# Side-chain chemistry of a helical minibinder against a Bet v I/Major latex protein domain

A surface that mixes acidic, basic and nonpolar side chains poses a double problem. A binder has to cover the nonpolar groups closely while giving the neighboring charges either a partner or access to water. The site considered here is of this kind, and lies on a Bet v I/Major latex protein domain-containing protein from Sporadotrichida. The binder is a 68-residue minibinder.

Target sequence: MVELHRQGSTVPVSCHQVESSVLPIALEKAWGLFKSLQLEKVVPGKVSATSFTSGGPGQLDSVIEITYTDGAKWVLRINELSELNHSVGYQVLTTEPSHSVTSILGQILLKSVSDEGHTFVEWITDFSNDADATVVTDQKYKKLEFFAELKKNLSSQ

Starting binder sequence: QSLEERFELSAFAHRRFLRYMRENPEEARPHLADYRALLEEQAREFHRASPEYEPRFREFFEELRRLQ

All complexes described here are computed models, and the binding outcomes drawn from them are predictions, not measurements.

The site consists of a target helix, exposed from Ala133 to Lys152, and adjacent loops carrying target Lys46, Asp70 and Pro97. Binder helix 1 spans the target helix and these loops, while binder helix 2 lies against the target helix. Each round changes the binder and is compared with the template, the best design up to that point, beginning with the starting sequence.

## The contact faces of helices 1 and 2

In round 1, Arg16Glu gives a far poorer predicted binder. In the template, Arg16 projects from helix 1 to form salt bridges with target Asp70 and Asp138, although it also rests against the like-charged target Lys142. The variant cannot be placed reliably on the target, so its contacts are unknown. A carboxylate between these aspartates would probably turn attraction into repulsion.

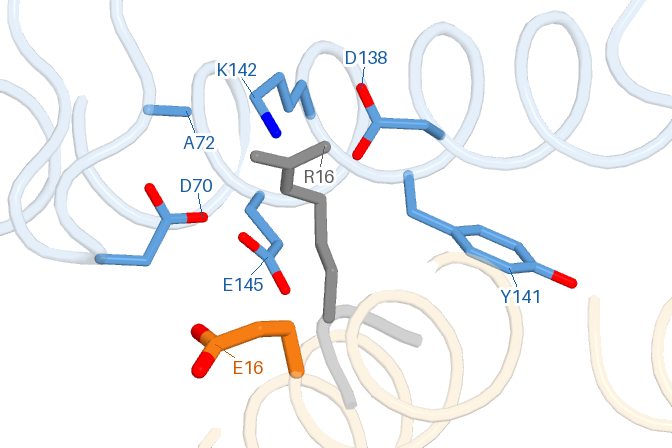
Arg16Glu near target Asp70, Asp138 and Lys142, with the old side chain in gray, the new one in orange and target residues in blue. Each close-up shows one of several predicted models, with close polar atoms joined by dashes; the text counts only contacts that most of the models share.

Round 2 introduces Tyr20Trp, and predicted affinity decreases sharply. Tyr20, in helix 1, lies against target Leu144 and Glu145, whereas the tryptophan variant yields no trustworthy complex. The indole preserves aromatic character but is larger and differently shaped, which suggests that aromaticity alone is insufficient here.

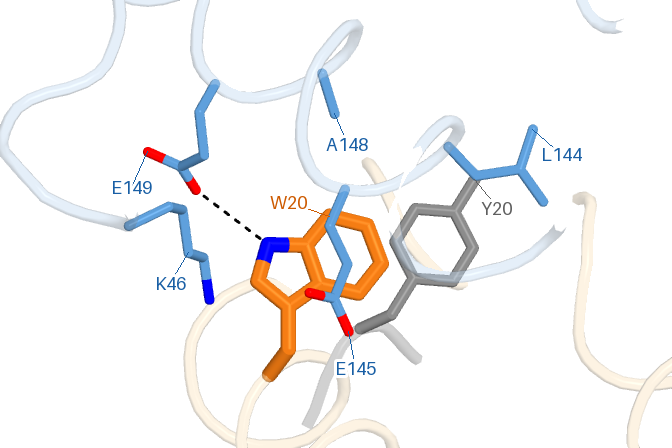
Tyr20Trp beside target Leu144, Glu145 and Ala148.

Tyr20Arg + Glu45Ala, in round 3, strongly underperforms in silico. No binding mode is resolved. Arginine could in principle pair with target Glu145, but it replaces the ring that covers target Leu144 with a flexible, charged chain. Glu45, in helix 2, has no persistent target contact, making position 20 the likelier cause, though the two are not separated.

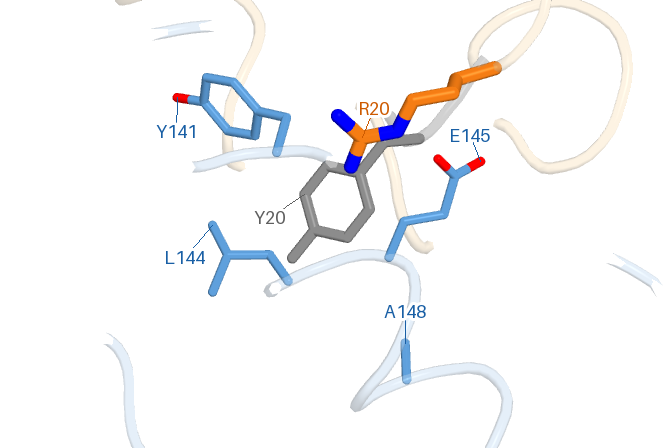
Tyr20Arg with target Tyr141, Leu144 and Glu145.

With His31Asn + Leu38Asn in round 4, predicted affinity is much lower. Both positions lie in helix 2, where His31 meets target Leu144 and Leu38 meets target Thr137. Asparagine offers a small polar amide in place of a ring or a branched hydrocarbon. Poorer packing at either position could explain why the model finds no dependable arrangement.

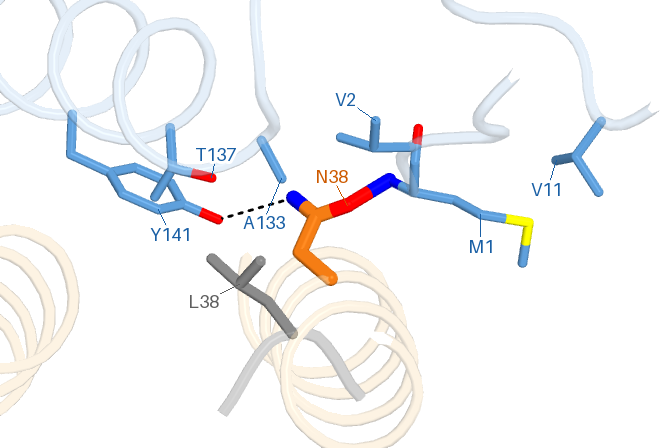
Leu38Asn near target Ala133, Thr137 and Tyr141.

Round 5 combines Arg16Asp + Leu38Glu, which is predicted to be strongly deleterious. The placement of the binder is again uncertain. Aspartate removes the cation that serves target Asp70 and Asp138, echoing round 1, while glutamate puts a charge where leucine contacts target Thr137. Either could be costly, and their shares are unknown.

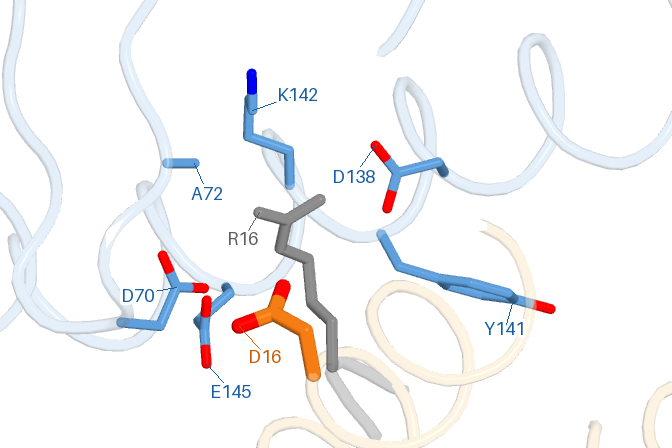
Arg16Asp laid onto the template's pose, near target Asp70, Asp138 and Lys142.

The round 6 variant, Phe12Lys + Ala37Ser, is a much poorer predicted binder. Phe12 in helix 1 nestles against target Asp70, Ala72 and Pro97, while Ala37 in helix 2 only grazes target Val11. The variant has no well-defined complex. Lysine might reach target Asp70, but it lacks the flat face that suits proline and alanine, so loss of the ring is a plausible, unisolated cause.

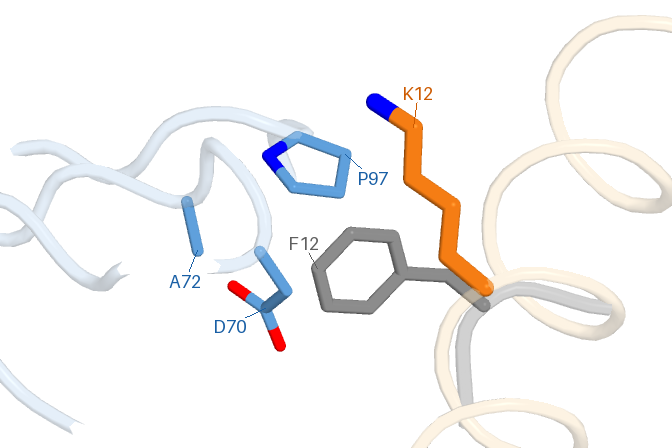
Phe12Lys laid onto the template's pose, beside target Asp70, Ala72 and Pro97.

## The polar ends of the interface

Round 7 makes Gln1Lys + Arg19Lys, and predicted affinity falls steeply. Gln1, in the binder's N-terminal loop, hydrogen-bonds to the backbone of target Ser98. Arg19, in helix 1, lies against target Lys46 and forms salt bridges with target Asp70 and Glu145. Both changes alter hydrogen-bonding geometry, but with no credible model of the complex, this round cannot distinguish their effects.

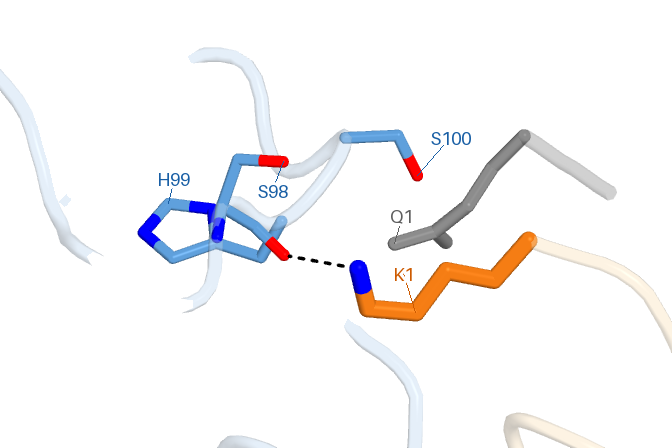
Gln1Lys next to target Ser98, His99 and Ser100.

For Glu23Asp in round 8, predicted affinity is lower. Glu23, at the end of helix 1, forms a salt bridge with target Lys46, and its backbone hydrogen-bonds to target Lys152. Asp23 keeps these interactions and no longer sits close to the like charges of target Glu145 and Glu149. However, binder Arg19 now lies near the positive charge of target Lys46. That repulsion, or the weaker helix propensity of aspartate, may outweigh the relief.

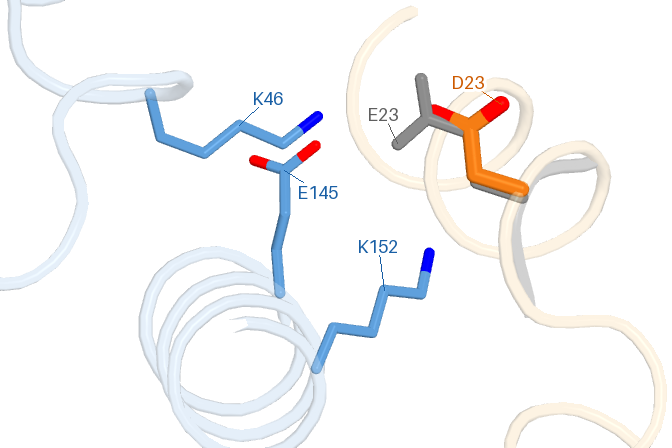
Glu23Asp with target Lys46, Glu145 and Lys152.

## The target helix and adjoining loops

In round 9, His31Val + Ala37Tyr underperforms in silico by a wide margin. Valine replaces the imidazole that touches target Leu144 with a short, β-branched group, and tyrosine adds bulk where alanine just brushes target Val11. The binder's position is unresolved, so lost packing and new crowding both remain possible explanations.

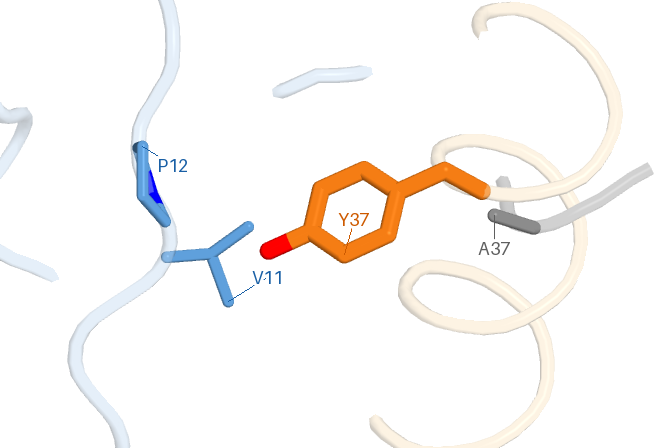
Ala37Tyr near target Val11 and Pro12.

Phe17Leu, the change in round 10, is predicted to be highly deleterious. Phe17 extends from helix 1 to meet the ring of target Tyr141, and the leucine variant gives no reliable docking geometry. Because leucine is also hydrophobic, the result suggests that this contact depends on the size or flatness of the phenyl ring.

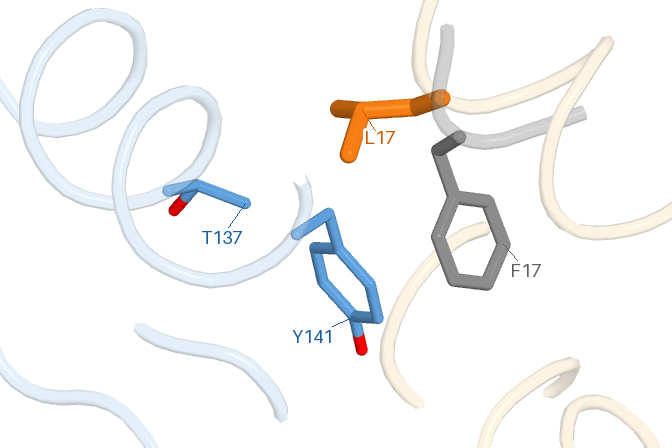
Phe17Leu beside target Thr137 and Tyr141.

Round 11 tests Arg19Lys alone and yields a far poorer predicted binder. The complex is poorly defined even though the charge is conserved. The broad guanidinium of arginine can probably span target Asp70 and Glu145 in a way that the compact ammonium of lysine cannot. This change would suffice to explain round 7, leaving the effect of Gln1Lys unknown.

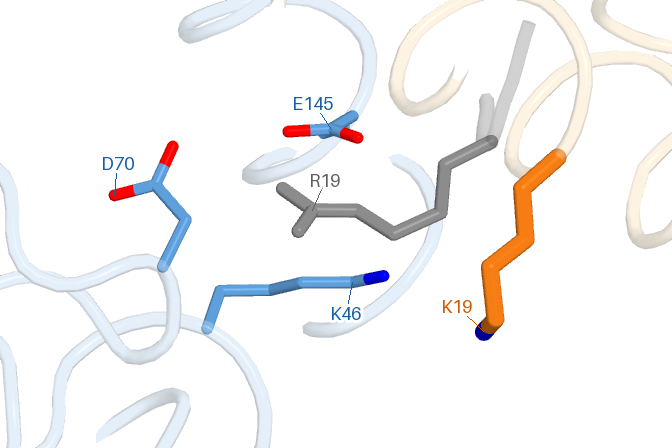
Arg19Lys among target Lys46, Asp70 and Glu145.

With Ala13Thr in round 12, predicted affinity increases greatly. Ala13, in helix 1, contacts only target Asp138. Thr13 keeps that contact, adds a hydrogen bond to the same residue and also reaches target Thr137 and Tyr141, while binder Leu9 loses touch with target His99. Threonine appears to suit this mixed spot by offering a hydroxyl to the aspartate and a methyl group for packing. The variant becomes the template.

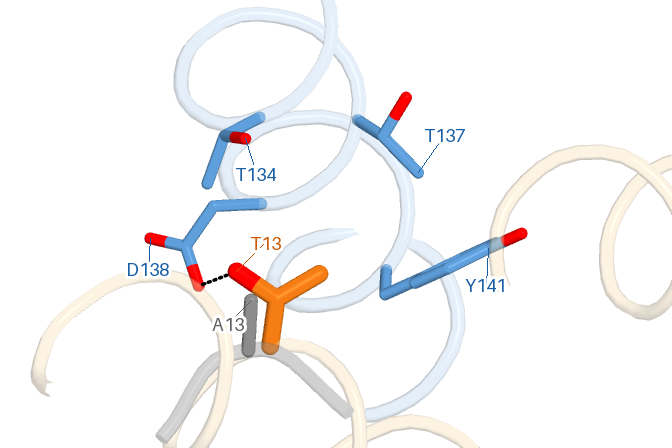
Ala13Thr with target Thr137, Asp138 and Tyr141.

Glu8Gln, in round 13, is predicted to be neutral. Glu8, early in helix 1, rests against target Pro97, and Gln8 makes only a glancing contact there. With no salt bridge at stake, neither the charge nor this peripheral contact seems to matter much. The template keeps Glu8.

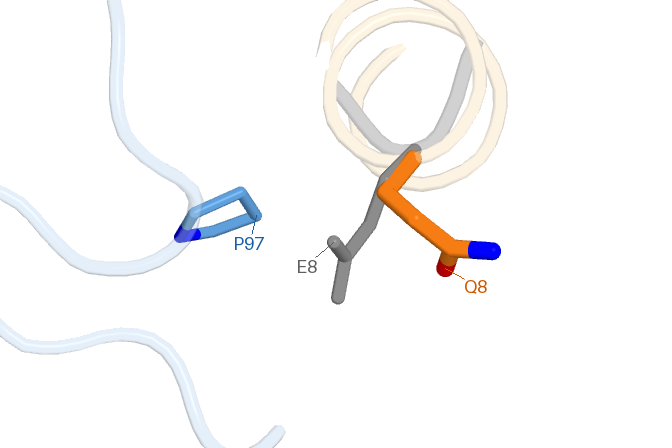
Glu8Gln next to target Pro97.

Round 14 introduces Tyr20Asn, for which predicted affinity is far lower. In the current template, Tyr20 covers target Leu144, Glu145 and Ala148. Asn20 retains only the contact with target Glu145 and adds a hydrogen bond to target Lys46.

The binder also shifts. Its Arg16 gains a salt bridge with target Glu145 and a hydrogen bond to the backbone of target Asp138, and its Phe17 reaches target Thr137. However, Thr13 loses its hydrogen bond to target Asp138, and both Thr13 and Arg16 part from target Tyr141. The new polar contacts apparently cannot make up for a well-fitted ring.

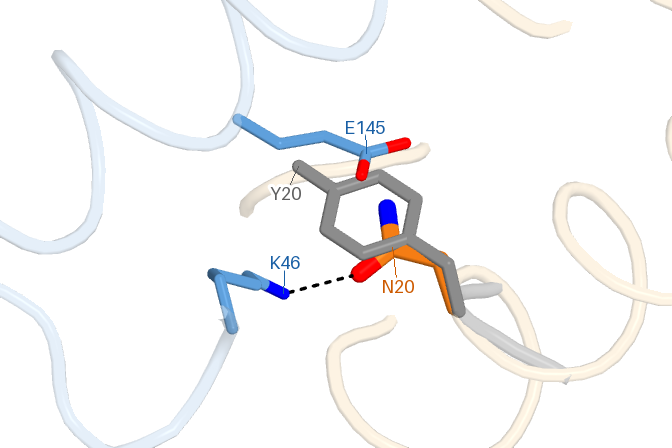
Tyr20Asn near target Lys46 and Glu145, with the template laid onto the variant's pose.

In round 15, His31Phe lowers predicted affinity drastically. Phenylalanine might seem a natural partner for target Leu144, which His31 touches, yet no convincing complex emerges. The known contacts do not explain this. Since the variants containing Asn31 and Val31 also underperform, the particular size and polarity of the imidazole may matter.

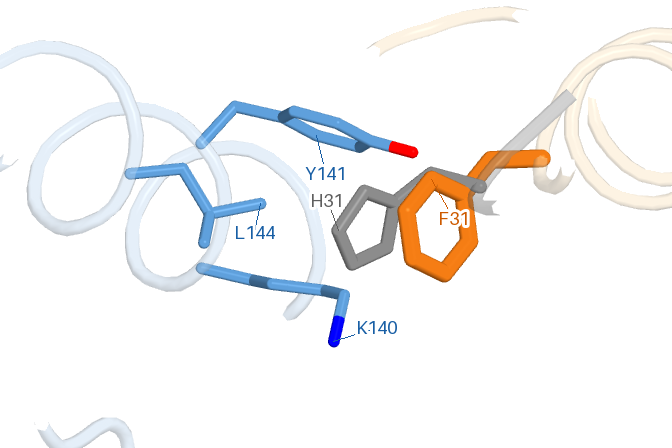
His31Phe beside target Lys140, Tyr141 and Leu144.

Arg19Glu + Tyr20Trp, in round 16, gives a much poorer predicted binder. Glu19 makes no lasting target contact, forfeiting the salt bridges to target Asp70 and Glu145. Trp20 touches target Glu145 and Ala148 but leaves target Leu144.

The binder settles into a different position, in which its Arg16 pairs with target Glu145, its Glu27 meets target Ala148 and its Gln42 meets target Ala133. As in round 14, the Thr13 hydrogen bond is lost, along with the contacts of Thr13 and Arg16 with target Tyr141. Both changes probably contribute, given the earlier results at each position.

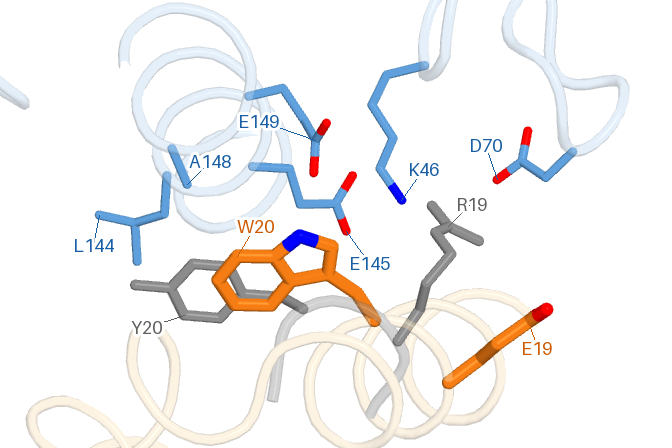
Arg19Glu + Tyr20Trp with target Lys46, Asp70, Leu144, Glu145 and Ala148.

Round 17 combines Ser10Leu + Leu38Phe, which outperforms the template in silico. In helix 1, Ser10 scarcely reaches target Thr134, whereas Leu10 sits against it. In helix 2, Phe38 extends the leucine's contact with target Thr137 to include target Ala133 and Thr134.

Elsewhere, binder Leu9 regains target His99 and binder Arg19 moves against the like-charged target Lys46. Thr13 loses contact with target Tyr141, and Tyr20 with target Ala148. Fuller nonpolar coverage at the start of the target helix is the likely benefit, although neither change can be credited alone. Both are carried into the template.

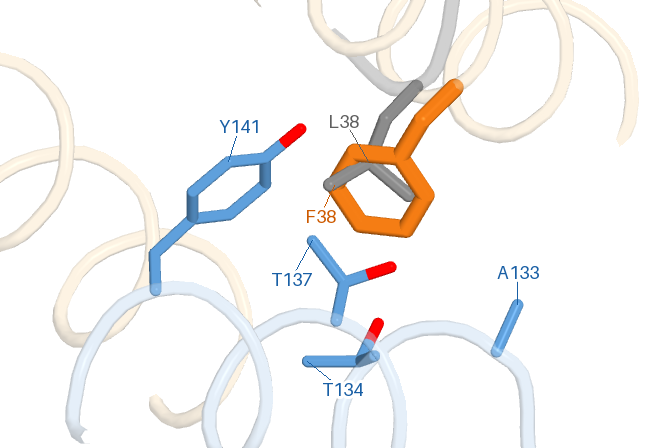
Leu38Phe with target Ala133, Thr134 and Thr137.

With Leu10Gln + Glu23Asp in round 18, predicted affinity decreases severely. The variant cannot be positioned with confidence. Glutamine puts a polar amide where leucine covers target Thr134, and aspartate shortens the side chain that pairs with target Lys46. Glu23Asp is already unfavorable in round 8, but on a different template, so the larger loss here cannot be assigned to Leu10Gln alone.

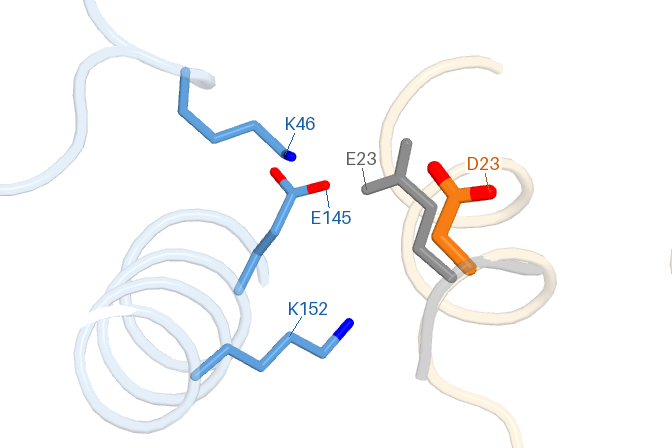
Glu23Asp laid onto the template's pose, near target Lys46, Glu145 and Lys152.

## The complete interface

The best design is the round 17 template, which carries Ser10Leu + Ala13Thr + Leu38Phe. It is a far better predicted binder than the starting design, and its interface is modeled with confidence.

Final binder sequence: QSLEERFELLAFTHRRFLRYMRENPEEARPHLADYRAFLEEQAREFHRASPEYEPRFREFFEELRRLQ

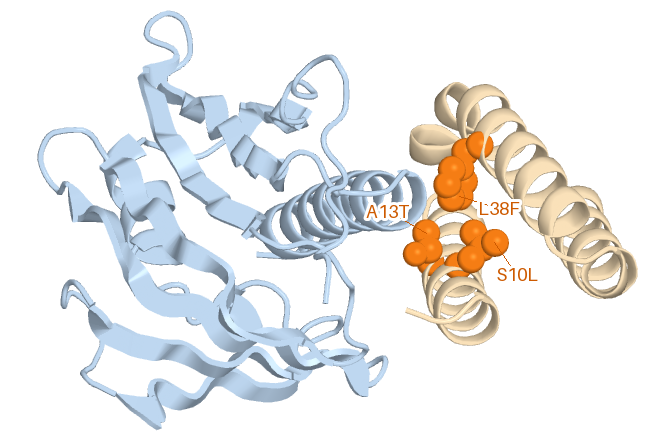
The whole final complex, with the target in pale blue, the binder in pale orange and the side chains that differ from the start as orange spheres.

The predictions favor arginine at binder positions 16 and 19, where it links target Asp70 to target Asp138 and Glu145, respectively. They disfavor acids at either position, and even lysine at 19. At the edge, glutamate is preferred to aspartate at binder position 23, opposite target Lys46, while position 8 accepts glutamate or glutamine.

Along the target helix, the models favor specific rings in the binder: Phe17 against target Tyr141, and Tyr20 and His31 against target Tyr141 and Leu144. Every replacement tried at these positions underperforms, including other aromatic residues at 20 and 31. Binder Phe12, against target Pro97, also appears worth keeping, though it is only changed as part of a pair.

The largest predicted gain comes from threonine at binder position 13, which combines packing with a hydrogen bond to target Asp138. Binder Leu10 and Phe38 together add nonpolar cover around target Ala133, Thr134 and Thr137, and variants that put an amide or acid at these positions fare poorly, albeit alongside other changes. Overall, the predictions favor preserving the arginines and rings while filling the loosely covered start of the target helix.